# A minibinder for a crustacean glutathione S-transferase

The target was glutathione S-transferase delta/epsilon11 from Crustacea.

Target sequence: MSFSSCSVEFIYMAASPPCRAVWMCIKELGIDVDMRHIDMYKKAEHTQPWFVKLNPQHTVPTINDDGFILWESRAILGYLVNKYGKDDQLYPTEPQKRALVDRMLYFDIGTLYKSMVDYFQPILYMGSSGDPQKANQLKSSLDYLDQYLEIEEYVAGDNLTIADLAILATVTHLEGVEWSYKSYENIFRWVTKLKTELPYYNECNQGGINMFKDWVKLRREQAAATAAEEAAKSVRKNSRT

Starting binder: FLDGPQLRLLGEDLVEEIGFEAAAERMNLTEKELDDVLNGRPISKDSLFRSNIHMLQNGIINDEDDQVAFVFHASR

Structure prediction before any mutation:
Amino acid sequence: MSFSSCSVEFIYMAASPPCRAVWMCIKELGIDVDMRHIDMYKKAEHTQPWFVKLNPQHTVPTINDDGFILWESRAILGYLVNKYGKDDQLYPTEPQKRALVDRMLYFDIGTLYKSMVDYFQPILYMGSSGDPQKANQLKSSLDYLDQYLEIEEYVAGDNLTIADLAILATVTHLEGVEWSYKSYENIFRWVTKLKTELPYYNECNQGGINMFKDWVKLRREQAAATAAEEAAKSVRKNSRT
Amino acid sequence: FLDGPQLRLLGEDLVEEIGFEAAAERMNLTEKELDDVLNGRPISKDSLFRSNIHMLQNGIINDEDDQVAFVFHASR
């Protein structure tokens, strides 16, 4: 009989920044989970009745902790520390420290992650030109983050918290679209430090970034081929009749 | 996975081959959505993914497993 009678099911996709954040938290806490990678394209598992029954918003990450179903990665992070943490370091219970962690989690979903998705999603899915206003919103989000890291070693204070894991996954996703954050010297220092400090970084975070980067490269090559095909069709039509 | 421009190219070929209404049905797009695609206007991300999933499952496109395409679609 296993000494661990609790097996958290972790439903995820490896390239997803919110999934990578939760995965890093799982490793930091040292908890055993049932890793369930789902196919969100060919099988469209996120739309199947079994998943929609668990999570009507059909999003990843989703956890199932012995019948307790939870989605929203930033809520999952807090839940895992509260239930499975050996101490409260990753999510302090002291009200002022917790408020600072919570503030950074809301900054991630409402400002940083949002501005990244708003700028890149139309480009990657619709072939749109980059909207300069959305680019400025992303730059402003990174400016705020850089300011927070000027005076604090981690995003919410002196110690690593779940806010660092969430924001690290968000920021490093930019590497896949070749959006450099190196000019934000405090972000760059903080990312570089965490890449060396977190022994699970390559497995939980870098692997998914590499998958995303490879996909973006393929998309850019296909876009160039598509543009060349359109141009060739136009030239043939005009030149022969 | 077909992004906006690739979907437009497929749509143009299908309209020429089988006509506008049949192309919309084949691509699992409304006629308004197909019109938007053909004119380079954006459609919703839900419509884009619904169309791609339909075409893959029915052999209209033959893509490899491209799960990464969903990184922004259903990630929270």

Every structure and every verdict on binding here came from a computed prediction, not a measurement.

## The C-terminal loop

Step 1 made Q67D+S75A in the binder. Q67 had only grazed the target around H37 and Y41, while S75 hydrogen-bonded to target S16 and lay against P18. Computed binding went up, and this variant became the current lead. D67 hydrogen-bonded to the backbone of target M40 and settled against M40 and Y41, while A75 kept the P18 contact. The closer fit may have outweighed both the lost S16 bond and the like charge of nearby target D39, though neither substitution was tested alone.

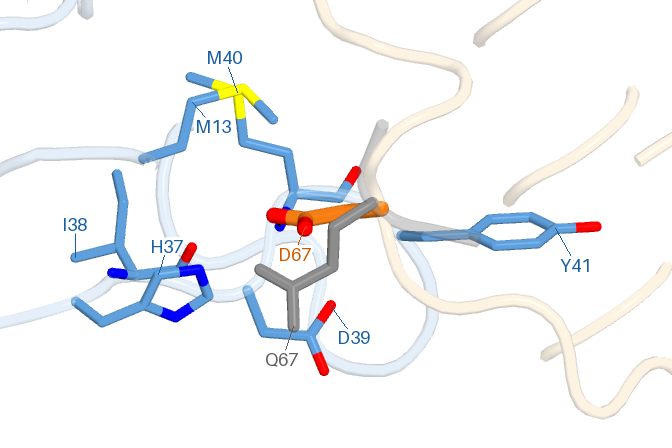
Q67D beside target D39, M40 and Y41, with the old side chain gray, the new one orange and target residues blue. The close-ups each come from a single predicted structure, whose polar contacts are dashed; only those that persist from model to model count as bonds in the text.

Step 2, D67H+F72Q, replaced that aspartate along with F72, which sat among target V117, L124, Y125, H173 and F212. Predicted affinity was far lower. No reliable binding pose emerged, but putting a polar amide into a largely hydrophobic pocket was a plausible cause.

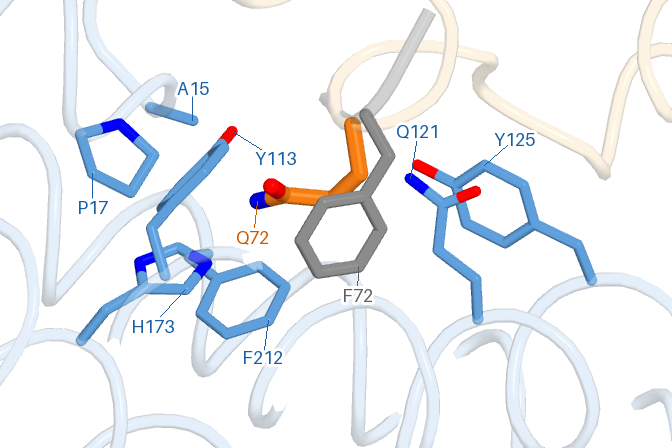
F72Q with target Y113, Y125, H173 and F212.

## The N-terminus and helix 1

Step 3 tried F1M+L9K. Binder F1 rested against target Y41 and Y125, and L9 lay along the target helix from T226 to K233. The calculation strongly disfavored the pair and could not place the binder with confidence. Either losing the ring or adding a charge near K233 could have been responsible.

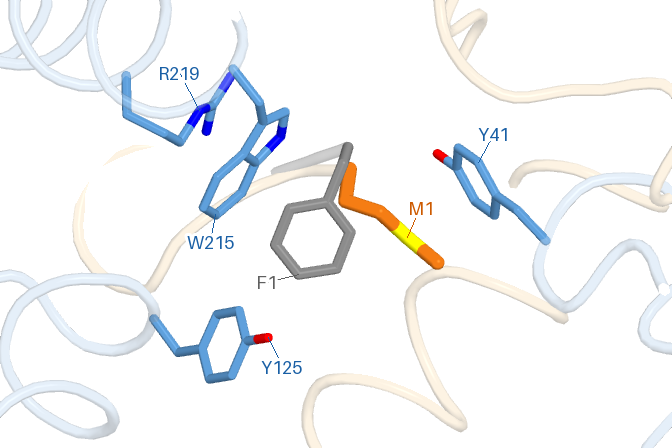
F1M, overlaid on the earlier design's pose, with target Y41, Y125, W215 and R219.

In step 4, F1Y alone added a hydroxyl to the ring touching those two target tyrosines. Computed binding fell sharply. With no dependable pose, the contacts offered no explanation, though both results at this position suggested a site closely matched to phenylalanine.

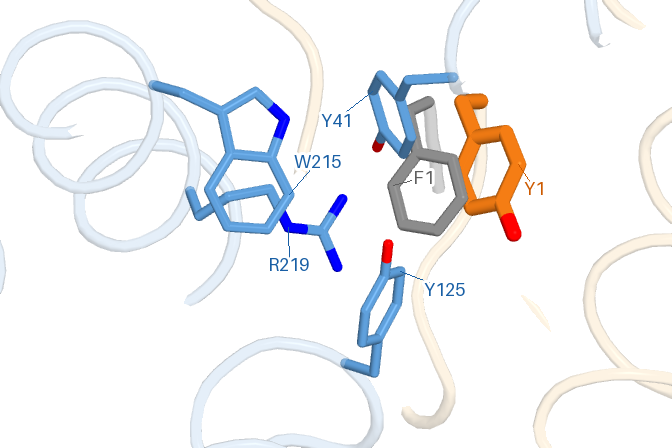
F1Y near target Y41, Y125, W215 and R219.

Step 5, P5A, changed a proline that leaned on target M126 and G127. Predicted affinity was lower, so the step 1 design remained the current lead. A5 only brushed the target, and binder P42 and I43 also lost contact with M126. Looser packing there probably cost more than a new salt bridge from binder D3 to target R219 returned.

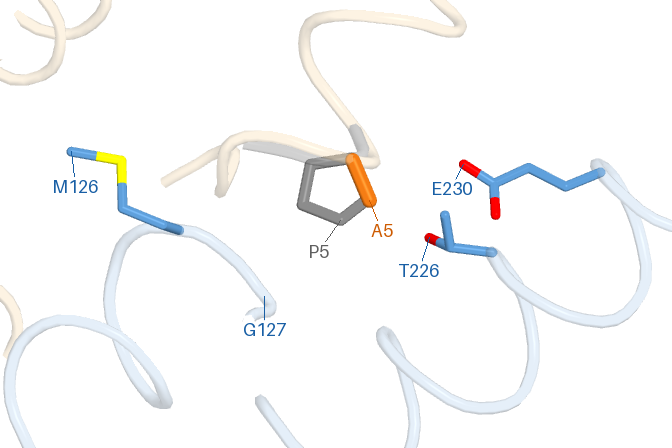
P5A with target M126, G127, T226 and E230.

## Helix 4 and other contact points

Step 6 introduced K45Y, where the lysine had touched only target Q121. Computed binding rose substantially, and the substitution joined the current lead. Y45 kept Q121 and also reached target Y125 and M126. A broad aromatic ring likely covered this mostly nonpolar patch better than a flexible, charged chain.

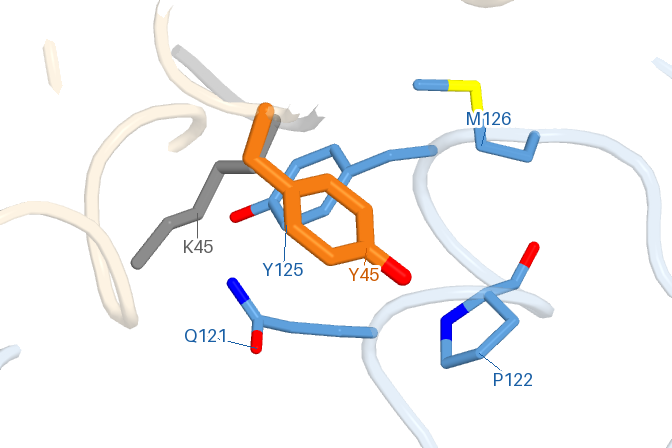
K45Y beside target Q121, P122, Y125 and M126.

Step 7 combined E12Y+L48V. Binder E12 had formed a salt bridge with target K233, and L48 had contacted target Y125 and M126. The calculation disfavored this variant. Y12 found no lasting partner, and the shorter V48 kept only M126. Either loss could have mattered.

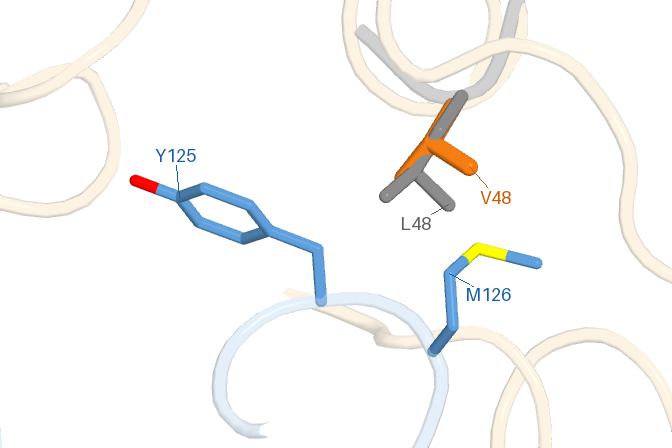
L48V next to target Y125 and M126.

Step 8 was G4A+A75S. Binder G4 shared a backbone hydrogen bond with target Y125, while A75 touched target P18 and bonded through its backbone to Y113. Predicted affinity hardly moved, and neither substitution was kept. A4 held its bond and added contact with target M126, while S75 regained target S16 but lacked the Y113 bond. The effects may have been small, or may have cancelled.

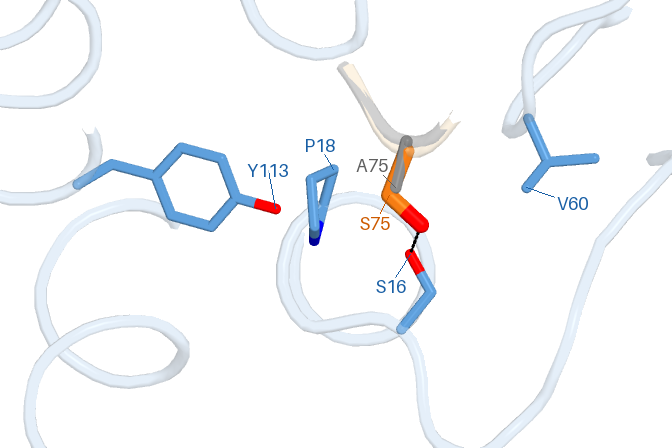
A75S among target S16, P18, V60 and Y113.

Step 9, Y45R+Q57L, replaced the ring covering target Q121, Y125 and M126, plus a glutamine that hydrogen-bonded to the backbone of target K42. Computed binding dropped steeply, leaving no trustworthy pose. Arginine may have suited the patch poorly, as lysine apparently had, but leucine also could not supply the glutamine's hydrogen bond.

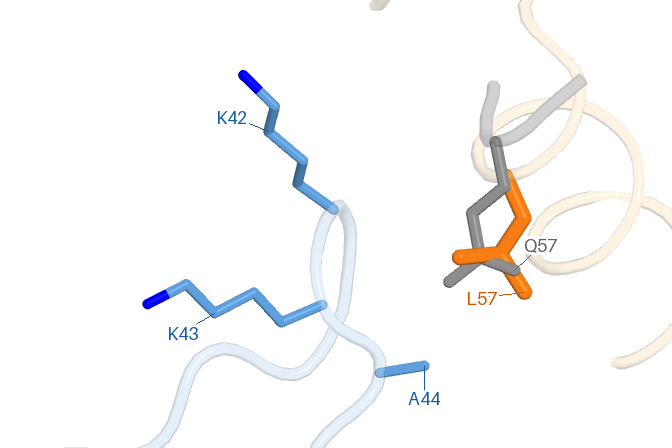
Q57L, superimposed on the earlier design's pose, with target K42, K43 and A44.

## The loop's hydrophobic stretch

Step 10 made F70I, at a ring lying against target M40 and Y41. Predicted affinity came out lower, despite new hydrogen bonds elsewhere. I70 retained M40 but lost Y41, suggesting that the larger ring was needed to span both.

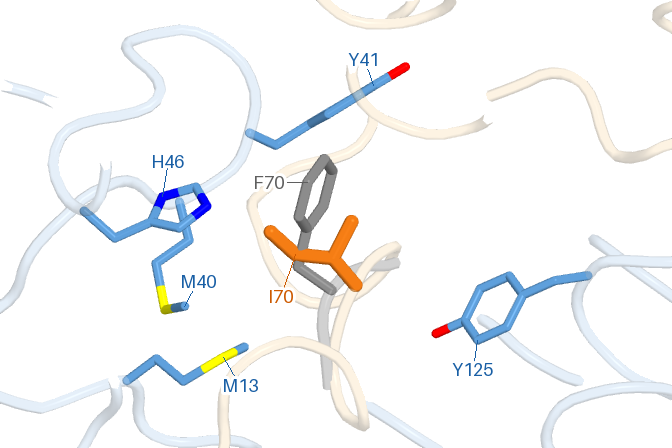
F70I with target M40, Y41 and H46.

Step 11 paired D67E+V68A. Binder D67 bonded to the backbone of target M40, and V68 nestled among target A15, M211, F212 and W215. The calculation showed no real preference, and the current lead stood. E67 shifted to target M13 and H37, hydrogen-bonding to the histidine, while A68 kept only W215. The new contacts may have offset the lost ones.

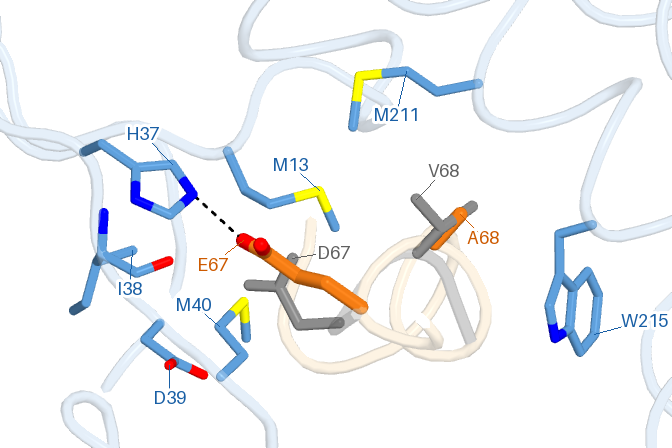
D67E+V68A near target M13, H37, M40, M211 and W215.

Step 12, F72M, returned to the ring enclosed by target V117, L124, Y125, H173 and F212. Computed binding went down. M72 touched target M116, V117 and F120, giving up most of the ring's partners. Since methionine is also nonpolar, this pocket seemed to reward aromatic shape as well as hydrophobicity.

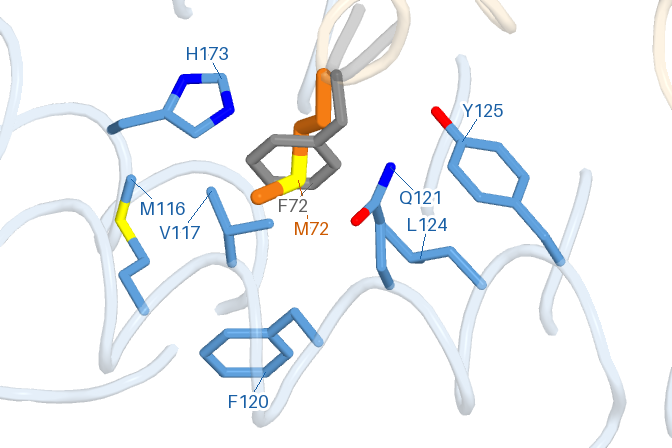
F72M amid target M116, V117, F120, Y125 and H173.

## Around target Y41 and Y125

Step 13 tested Y45F+L56G. Binder Y45 covered target Q121, Y125 and M126, and L56 rested on target Y41 and K42. Predicted affinity was about the same, and the pair was set aside. F45 held the same patch plus target P122, while G56 made almost no contact. This suggested that neither the hydroxyl nor the leucine side chain was essential.

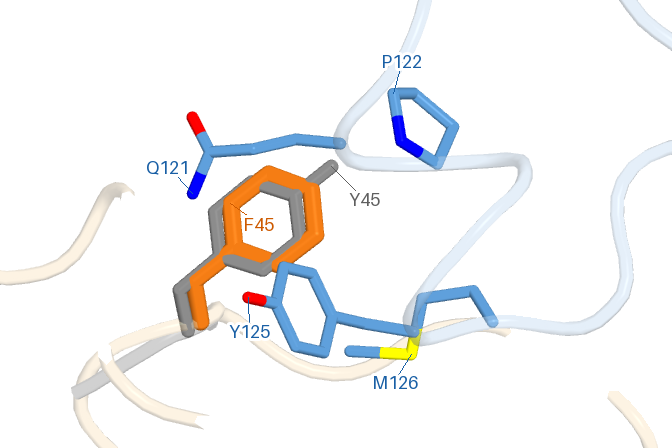
Y45F with target Q121, P122, Y125 and M126.

Step 14, E12R+I53V, altered the glutamate paired with target K233 and an isoleucine touching target Y41 and A44. Computed binding stayed level, leaving the current lead unchanged. R12 formed a salt bridge with target E230 instead, and V53 kept both partners. Because this target helix carried both charges, it could apparently accommodate either at binder position 12.

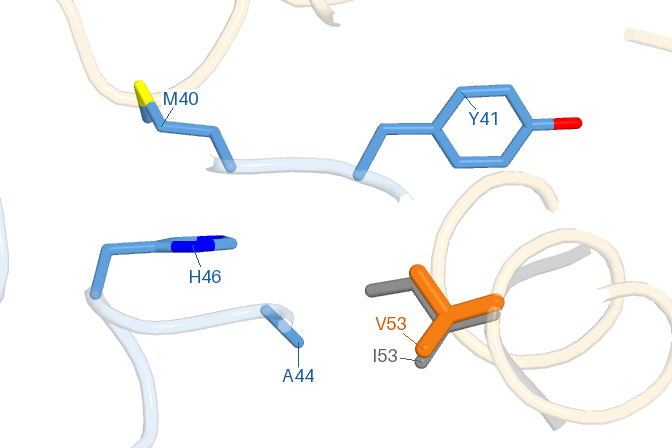
I53V near target M40, Y41, A44 and H46.

Step 15 brought together G4A+L56K, at the glycine bonded to the backbone of target Y125 and the leucine on target Y41 and K42. The calculation favored the pair, which entered the current lead. A4 again kept its bond and added target M126, and K56 retained the leucine's partners. Elsewhere, binder D65, D67 and F72 picked up target Y41, D39 and F120, respectively. Lysine may have packed with its hydrocarbon stem while leaving its charge in water. G4A had appeared in a neutral pair before, but neither substitution was isolated, so the credit remained uncertain.

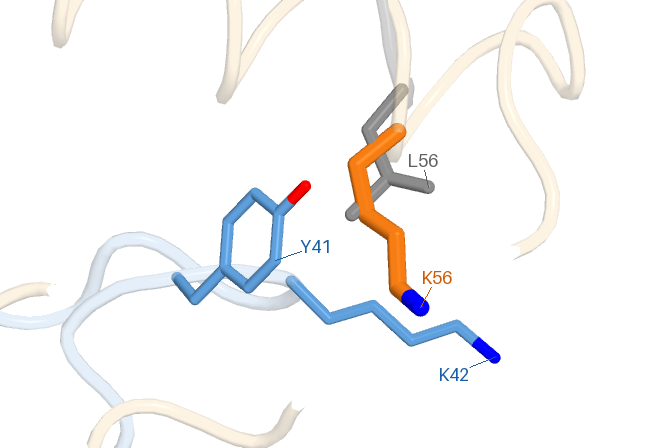
L56K beside target Y41 and K42.

Step 16 made L48Q+D65F, where L48 had lain against target Y125 and M126, and D65 against target Y41. Predicted affinity was lower. Q48 exchanged its packing for a hydrogen bond to the Y125 backbone, and F65 made no consistent contact. Together with step 7, this hinted that leucine's nonpolar reach mattered, although each test included a second substitution.

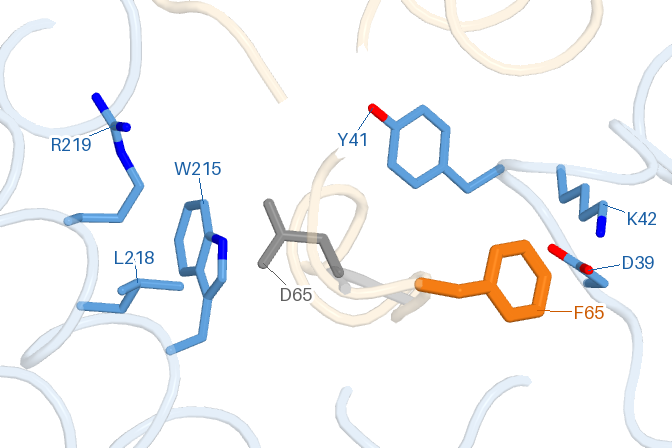
D65F with target D39, Y41, K42 and W215.

## The interface as a whole

The best design came from step 15 and carried G4A+K45Y+L56K+Q67D+S75A. Its modelled interface was confident, and its predicted affinity was far higher than the starting binder's.

Final binder: FLDAPQLRLLGEDLVEEIGFEAAAERMNLTEKELDDVLNGRPISYDSLFRSNIHMKQNGIINDEDDDVAFVFHAAR

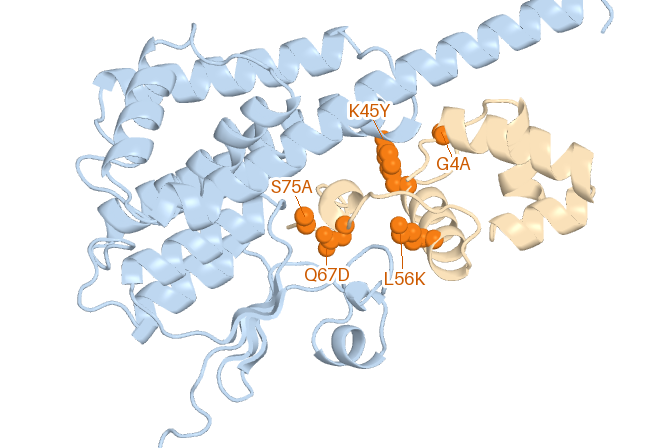
The final complex, with the target pale blue, the binder pale orange and side chains that differ from the start as orange spheres.

The predictions favored a binder that surrounded target Y41, Y125 and M126 with aromatic and nonpolar side chains. The clearest evidence, from single substitutions, supported phenylalanine at binder positions 1, 70 and 72, proline at 5, and tyrosine at 45. Paired substitutions gave weaker support to leucine at 48, a hydrogen-bonding glutamine at 57, an acidic residue at 67, and alanine at 4 together with lysine at 56. They also suggested room for phenylalanine at 45, either charge at 12, valine at 53, and alanine or serine at 75.

By the same predictions, the changes to avoid were replacing the key rings with aliphatic or polar chains, adding a hydroxyl to binder F1, and thinning the nonpolar cover over target Y125 and M126. Extra hydrogen bonds or salt bridges generally did not repay the loss of that packing.